Side-chain choices in a minibinder for a Paenibacillus spore coat protein

The target is a spore coat protein from Paenibacillus, or possibly one domain of it. Its binding site is largely helical, with hydrophobic and polar side chains side by side.

Target sequence: MTHFGGQMQPLTSKELEYVVDCLTNEDLLLKQCAAAASQTSNQAVYQFLAQEANAHQQHYNMLHESLQQHVQLAPAQPQG

The starting minibinder, 84 residues long: SPVEVLLTLIEPFIAYYKALSKTINQADLLAAWIQNAKKIIKFLKAELKEDLPKKTKKRIRKLIKQAEELIEELKKKRRKVLAQ

A model of the two together, with the target as the first chain:
């Protein structure tokens, strides 16, 4: 992913911690939603939990791709 | 109950996205979170129409308010990101 107004920059240590925490939480929520969906007989709740599991998978994928791009940019900035 | 299990999953989700939005500058991801929060609100409003315990309905109303506040925060962040 590309940020507006400039080149992507390497993450600070604090930013990296937040992104890793978010990946962890998206994965956890995906698994918890999927597990809860398998345990309910309420069809509306089931369908919503399945939808949420899919959404968390997509959020995880978007975060993971962004993290990979920032890690690959760790070298010094190109000169203009 | 299935609804209460769902609410327990949603509460930390709202807090998580609020904290995360402070660091993430990806307009597409912010838009995805806004849309998901809107879907959560739509579902919760539909559940308020069901025969649920008073305590559960109070919990639902609180979550709707928190999700609406989150959406406004995410929209403000996304506007800043798009303006850069």
């Amino acid at each position: 992913m590309t940020h507006f107004g400039g080149q992507m920059q390497p993450l600070t240590s604090k930013e990296l911690e937040y992104v890793v925490d978010c990946l962890t939480n998206e994965d956890l929520l995906l698994k918890q939603c999927a597990a809860a969906a398998s345990q309910t007989s309420n069809q509306a709740v089931y369908q919503f939990l399945a939808q949420e599991a899919n959404a968390h998978q997509q959020h995880y994928n978007m975060l993971h791709e962004s993290l990979q791009q920032h890690v690959q940019l760790a070298p010094a900035q190109p000169q203009g | 109950s299935p609804v209460e299990v769902l609410l327990t999953l949603i509460e930390p989700f709202i807090a998580y996205y609020k904290a995360l939005s402070k660091t993430i500058n990806q307009a597409d991801l912010l838009a995805a979170w806004i849309q998901n929060a809107k879907k959560i609100i739509k579902f919760l409003k539909a559940e308020l129409k069901e025969d649920l315990p008073k305590k559960t309905k109070k919990r639902i109303r609180k979550l709707i308010k928190q999700a609406e506040e989150l959406i406004e925060e995410l929209k403000k962040k996304r506007r800043k990101v798009l303006a850069q």

All structures and outcomes here are computed from models of the interface, not measured. Each mutant is built on and compared with the current lead, initially this starting design.

Binder D28, in helix 2, rests against target M62. Does D28S damage the interface?

Result: Yes, predicted binding suffers. The mutant cannot be placed reliably on the target, so its contacts offer no explanation.

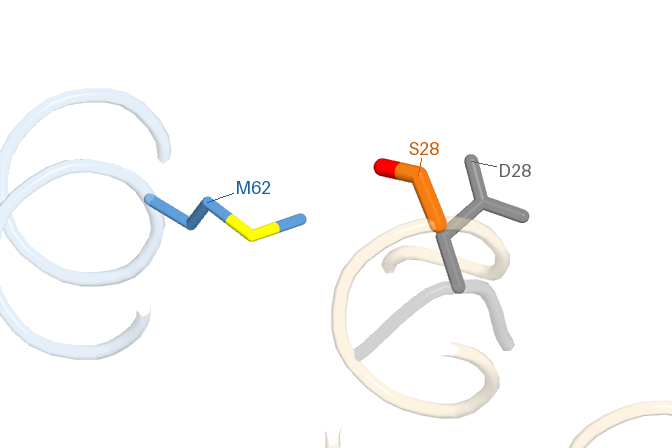
D28S near target M62, with the old side chain gray, the new one orange and target residues blue. These views use one predicted model apiece and draw its polar contacts as dashes; the description keeps to bonds found in a majority of the models.

Binder N36, also in helix 2, hydrogen-bonds to target E52 and touches H59. Would N36Y disrupt binding?

Result: Yes, modelled binding weakens, and no dependable pose emerges. Tyrosine may be too bulky for this polar spot.

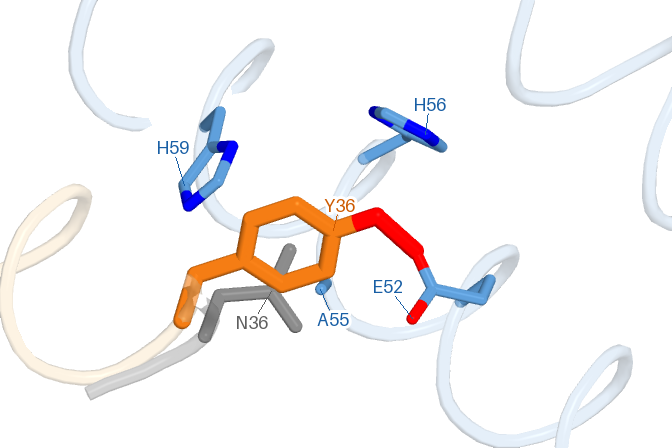
N36Y with target E52, A55, H56 and H59.

Binder Y16 grazes target N25 and L29, the binder's loop residue N25 brushes target H3, and binder F43 lies against target A44, V45 and F48. Is Y16K/N25T/F43M tolerated without loss of affinity?

Result: No, predicted affinity falls, and the placement is uncertain. Losing two aromatic rings may matter, but no single edit can be blamed.

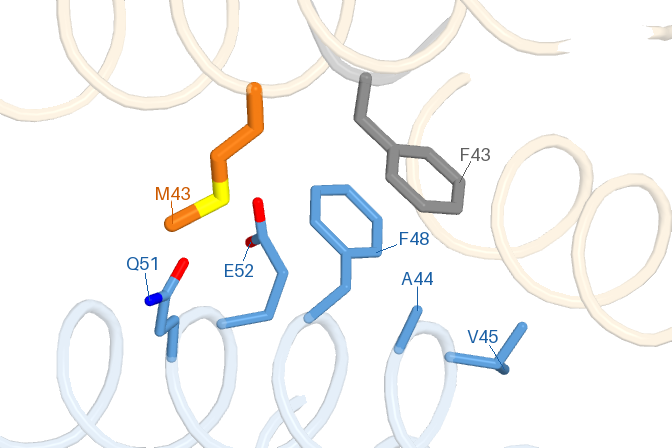
F43M with target A44, V45, F48, Q51 and E52.

Binder L9, in helix 1, meets target Q32 and C33, loop residue Q26 hydrogen-bonds to target S66, and F43 covers the patch around target F48. Does L9W/Q26S/F43L harm the interface?

Result: Yes, computed binding declines, with no trustworthy pose. Crowding, a shorter polar reach or the missing phenyl ring could each contribute.

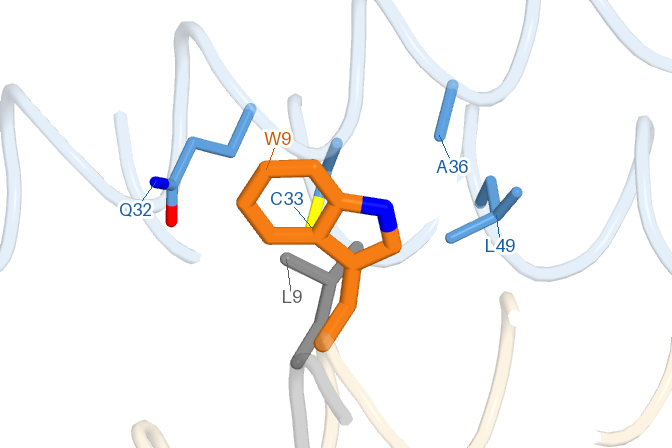
L9W laid onto the earlier design's pose, with target Q32, C33, A36 and L49.

Binder L6, in helix 1, presses against target F48 and L49. Would L6A disrupt binding?

Result: No, predicted binding improves greatly, and this mutant becomes the current lead. Alanine retains contact with target F48, while binder I24 and K39 now reach target C22 and Q51, respectively. Binder F13 leaves target L29, and Y17 loses its hydrogen bond to target H59. A smaller side chain probably lets the helices settle more comfortably.

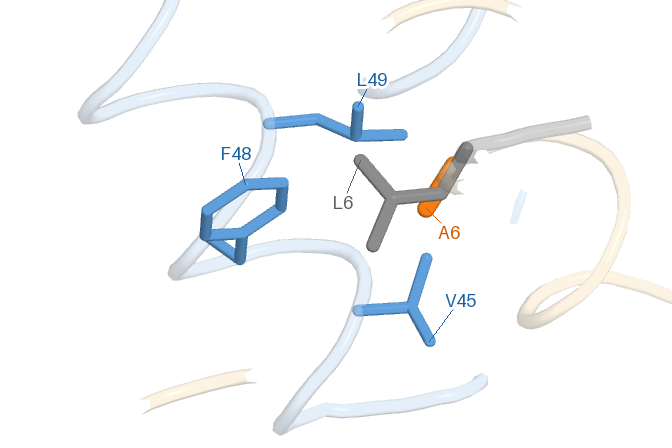
L6A with target V45, F48 and L49.

Binder F43, in helix 2, now sits against target V45 and F48. Is F43H tolerated?

Result: No, predicted affinity drops sharply, and the pose becomes unreliable. A polar ring seems a poor match for this hydrophobic patch.

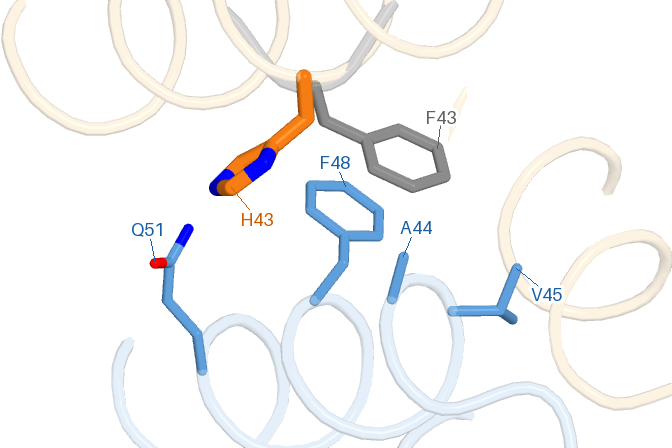
F43H laid onto the earlier design's pose, with target A44, V45, F48 and Q51.

Binder V3 skims target V45, while T23 and D28 contact target Y18 and M62, respectively. Does V3M/T23L/D28V damage the interface?

Result: Yes, modelled binding suffers badly. Each replacement keeps its partner, but binder A6 leaves target F48, and Q26 loses a hydrogen bond to the target's M62 backbone. These indirect losses may outweigh new contacts with target T40 and H59.

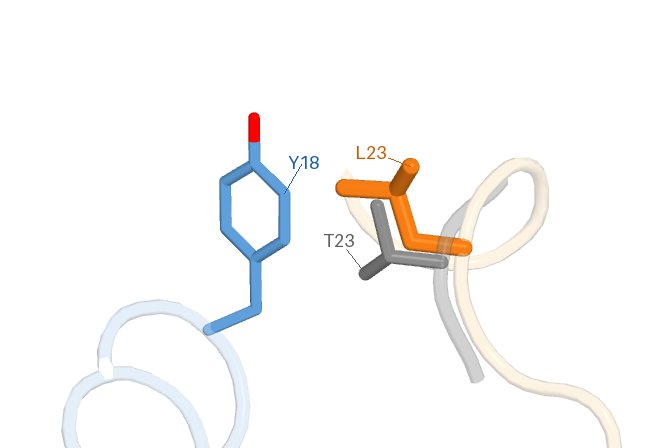
T23L with target Y18.

Binder I40, in helix 2, nestles against target F48 and E52. Would I40W disrupt binding?

Result: Yes, predicted binding is much weaker. Tryptophan keeps target F48 and hydrogen-bonds to E52, yet binder Y17, I24 and Q26 lose contacts with target E26, C22 and M62, respectively. Despite gains elsewhere, the large ring may unsettle the fit.

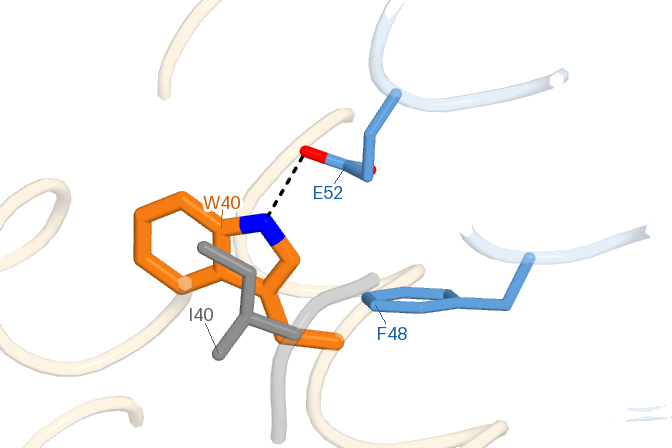
I40W with target F48 and E52.

Binder F13 touches target H56, L20 touches target C22, and I40 meets target F48 and E52. Does affinity survive F13M/L20I/I40Q?

Result: No, computed affinity falls steeply. M13 adds target L29 and Q40 hydrogen-bonds to target E52, but I20 has no lasting partner. The binder shifts, and its W33 loses a hydrogen bond to target E26. That rearrangement may explain the loss, though the responsible edit is unclear.

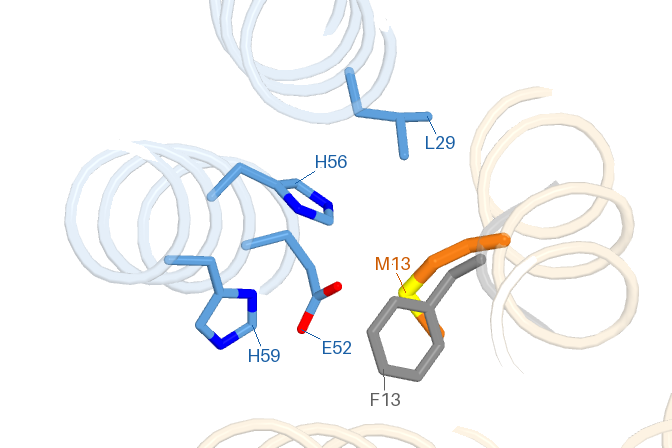
F13M with target L29, E52, H56 and H59.

Binder P12, within helix 1, leans on target L29. Does P12R hurt the interface?

Result: No, predicted binding holds about level, and the current lead stays. Arginine hydrogen-bonds to target Q32, and binder Y16 to target E26 and the C22 backbone. Extra hydrogen bonds need not bring a net gain, perhaps because they replace bonds to water.

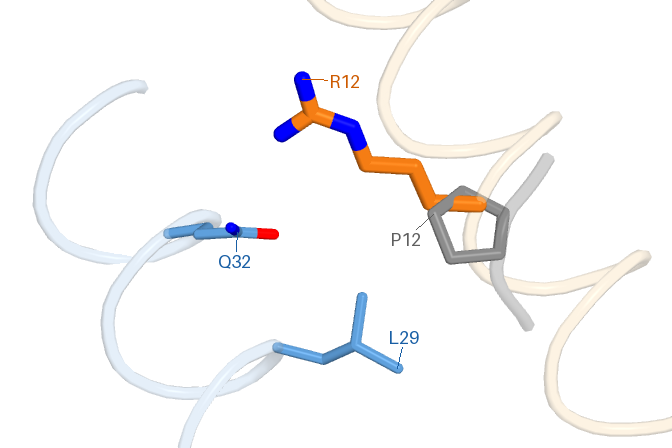
P12R with target L29 and Q32.

Consider again binder F43, against target V45 and F48. Would F43A disrupt binding?

Result: Yes, modelled binding deteriorates severely, leaving no convincing pose. A methyl group is presumably too small to cover this patch.

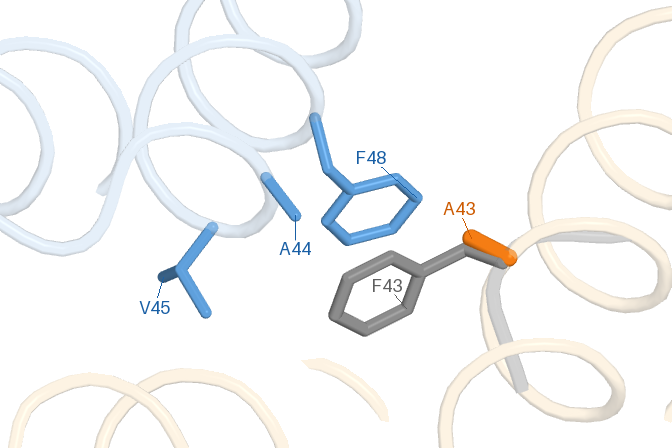
F43A laid onto the earlier design's pose, with target A44, V45 and F48.

Binder A6 contacts target F48, Y16 rests on target N25, and E47 just reaches target A44. Is A6Y/Y16H/E47L tolerated?

Result: No, predicted affinity is far lower, and the placement is doubtful. Crowding at position 6 would fit alanine's advantage over leucine, but the other edits may contribute.

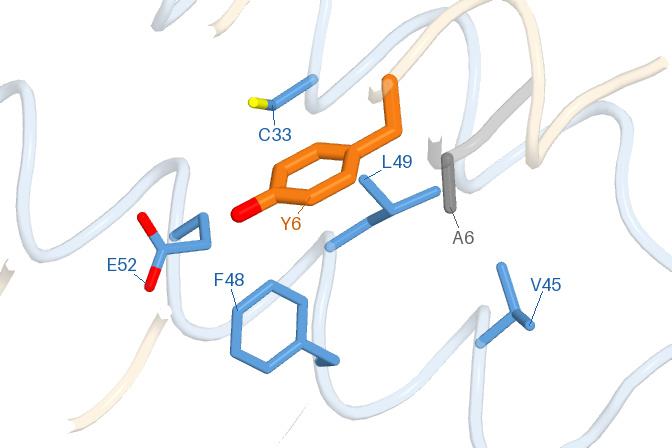
A6Y with target C33, V45, F48, L49 and E52.

With binder A6 lying against target F48, does A6E alone damage the interface?

Result: Yes, computed binding suffers heavily, with no reliable pose. Glutamate probably brings unwelcome bulk and charge into a tight hydrophobic space.

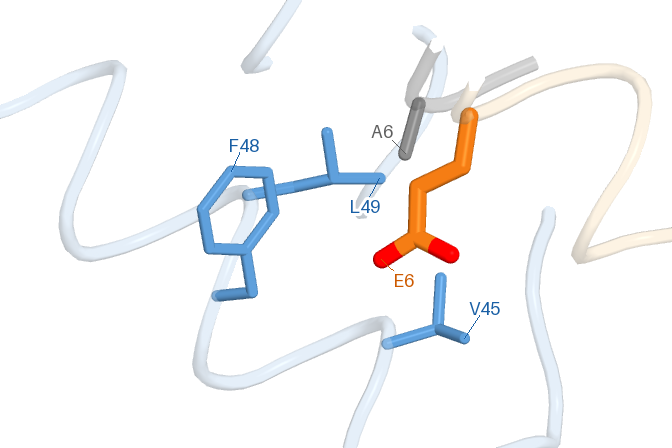
A6E with target V45, F48 and L49.

Binder T23 touches target Y18, E47 grazes target A44, and L82, in helix 3, has no consistent target partner. Would T23I/E47M/L82S disrupt binding?

Result: Yes, predicted binding weakens. Contacts at the edited positions are unchanged, binder Y16 replaces I24 against target C22, and Y17 hydrogen-bonds to target H59. None of this clearly explains the decline.

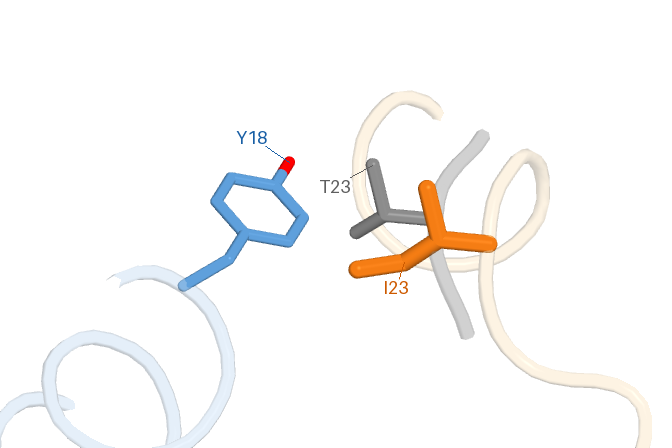
T23I with target Y18.

Binder N36 still hydrogen-bonds to target E52 and touches H59. Is N36H tolerated without loss of affinity?

Result: No, modelled affinity decreases. Histidine keeps those interactions and adds target A55 and H56, but binder F13 loses target H56, and I24 and Q26 lose contacts too. As with tyrosine, a ring may take up too much room.

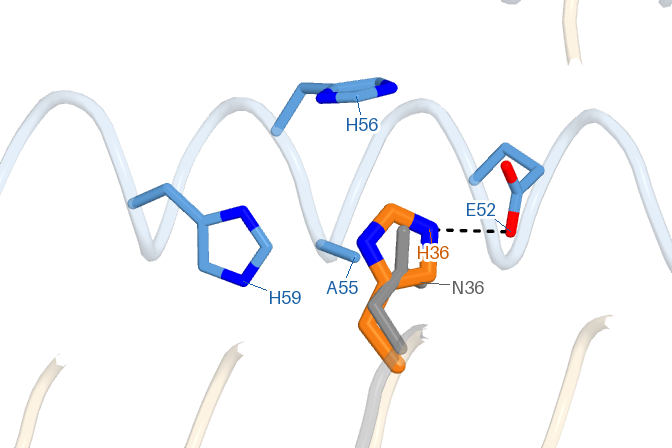
N36H with target E52, A55, H56 and H59.

Binder P12, F13 and K39 lie against target L29, H56 and Q51, respectively. Does P12R/F13T/K39N damage the interface?

Result: No, predicted binding benefits, and this mutant becomes the current lead. R12 hydrogen-bonds to target Q32 and T13 to target H56, while N39 only brushes target F48 and Q51. Binder Y16 gains target C22, although A6 leaves target F48 and Y17 leaves target E26. P12R alone changes little, so the gain probably involves the other edits or their combination.

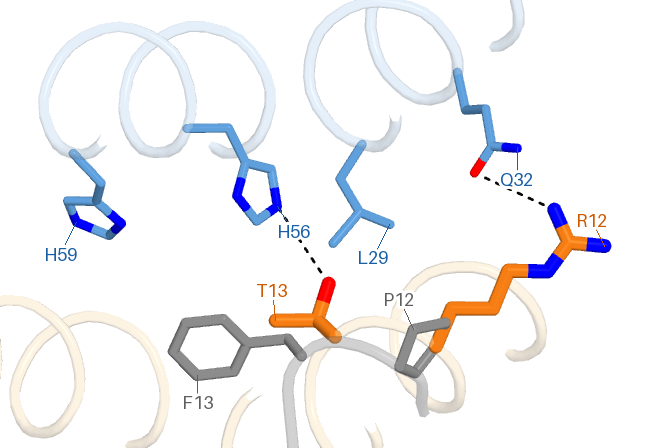
F13T and P12R with target L29, Q32, H56 and H59.

The best design overall carries L6A/P12R/F13T/K39N. It has a confidently modelled interface and is predicted to bind far better than the start.

Its sequence: SPVEVALTLIERTIAYYKALSKTINQADLLAAWIQNAKNIIKFLKAELKEDLPKKTKKRIRKLIKQAEELIEELKKKRRKVLAQ

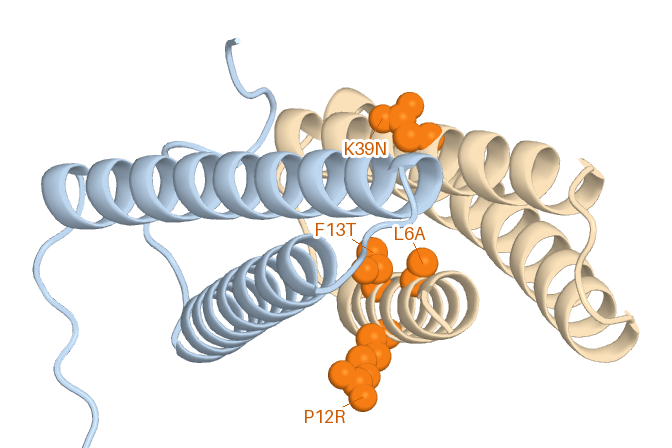
The whole final complex, target pale blue and binder pale orange, with side chains that differ from the start as orange spheres.

What, then, does this target want? Around target V45, F48 and L49, the predictions favor carefully sized hydrophobic residues: alanine at binder position 6, isoleucine at 40 and phenylalanine at 43. Near target E52, H56 and H59, they favor compact polar side chains, with asparagine at 36. Threonine at 13 fits that picture, though it is supported only together with arginine at 12 and asparagine at 39.

Elsewhere in the modelled interface, binder Y16 and W33 offer aromatic surface to target C22 and hydrogen bonds to target E26. Binder L9 and L20 add hydrophobic packing at target C33 and C22, Q26 hydrogen-bonds to target S66 and the M62 backbone, and D28 rests on target M62. Most of these positions are not tested singly.

The predictions argue against bulk or negative charge at binder position 6, rings at 36, tryptophan at 40, serine at 28, and small or polar residues at 43. They favor judging each edit across the whole interface, because a contact gained locally can come with losses farther away.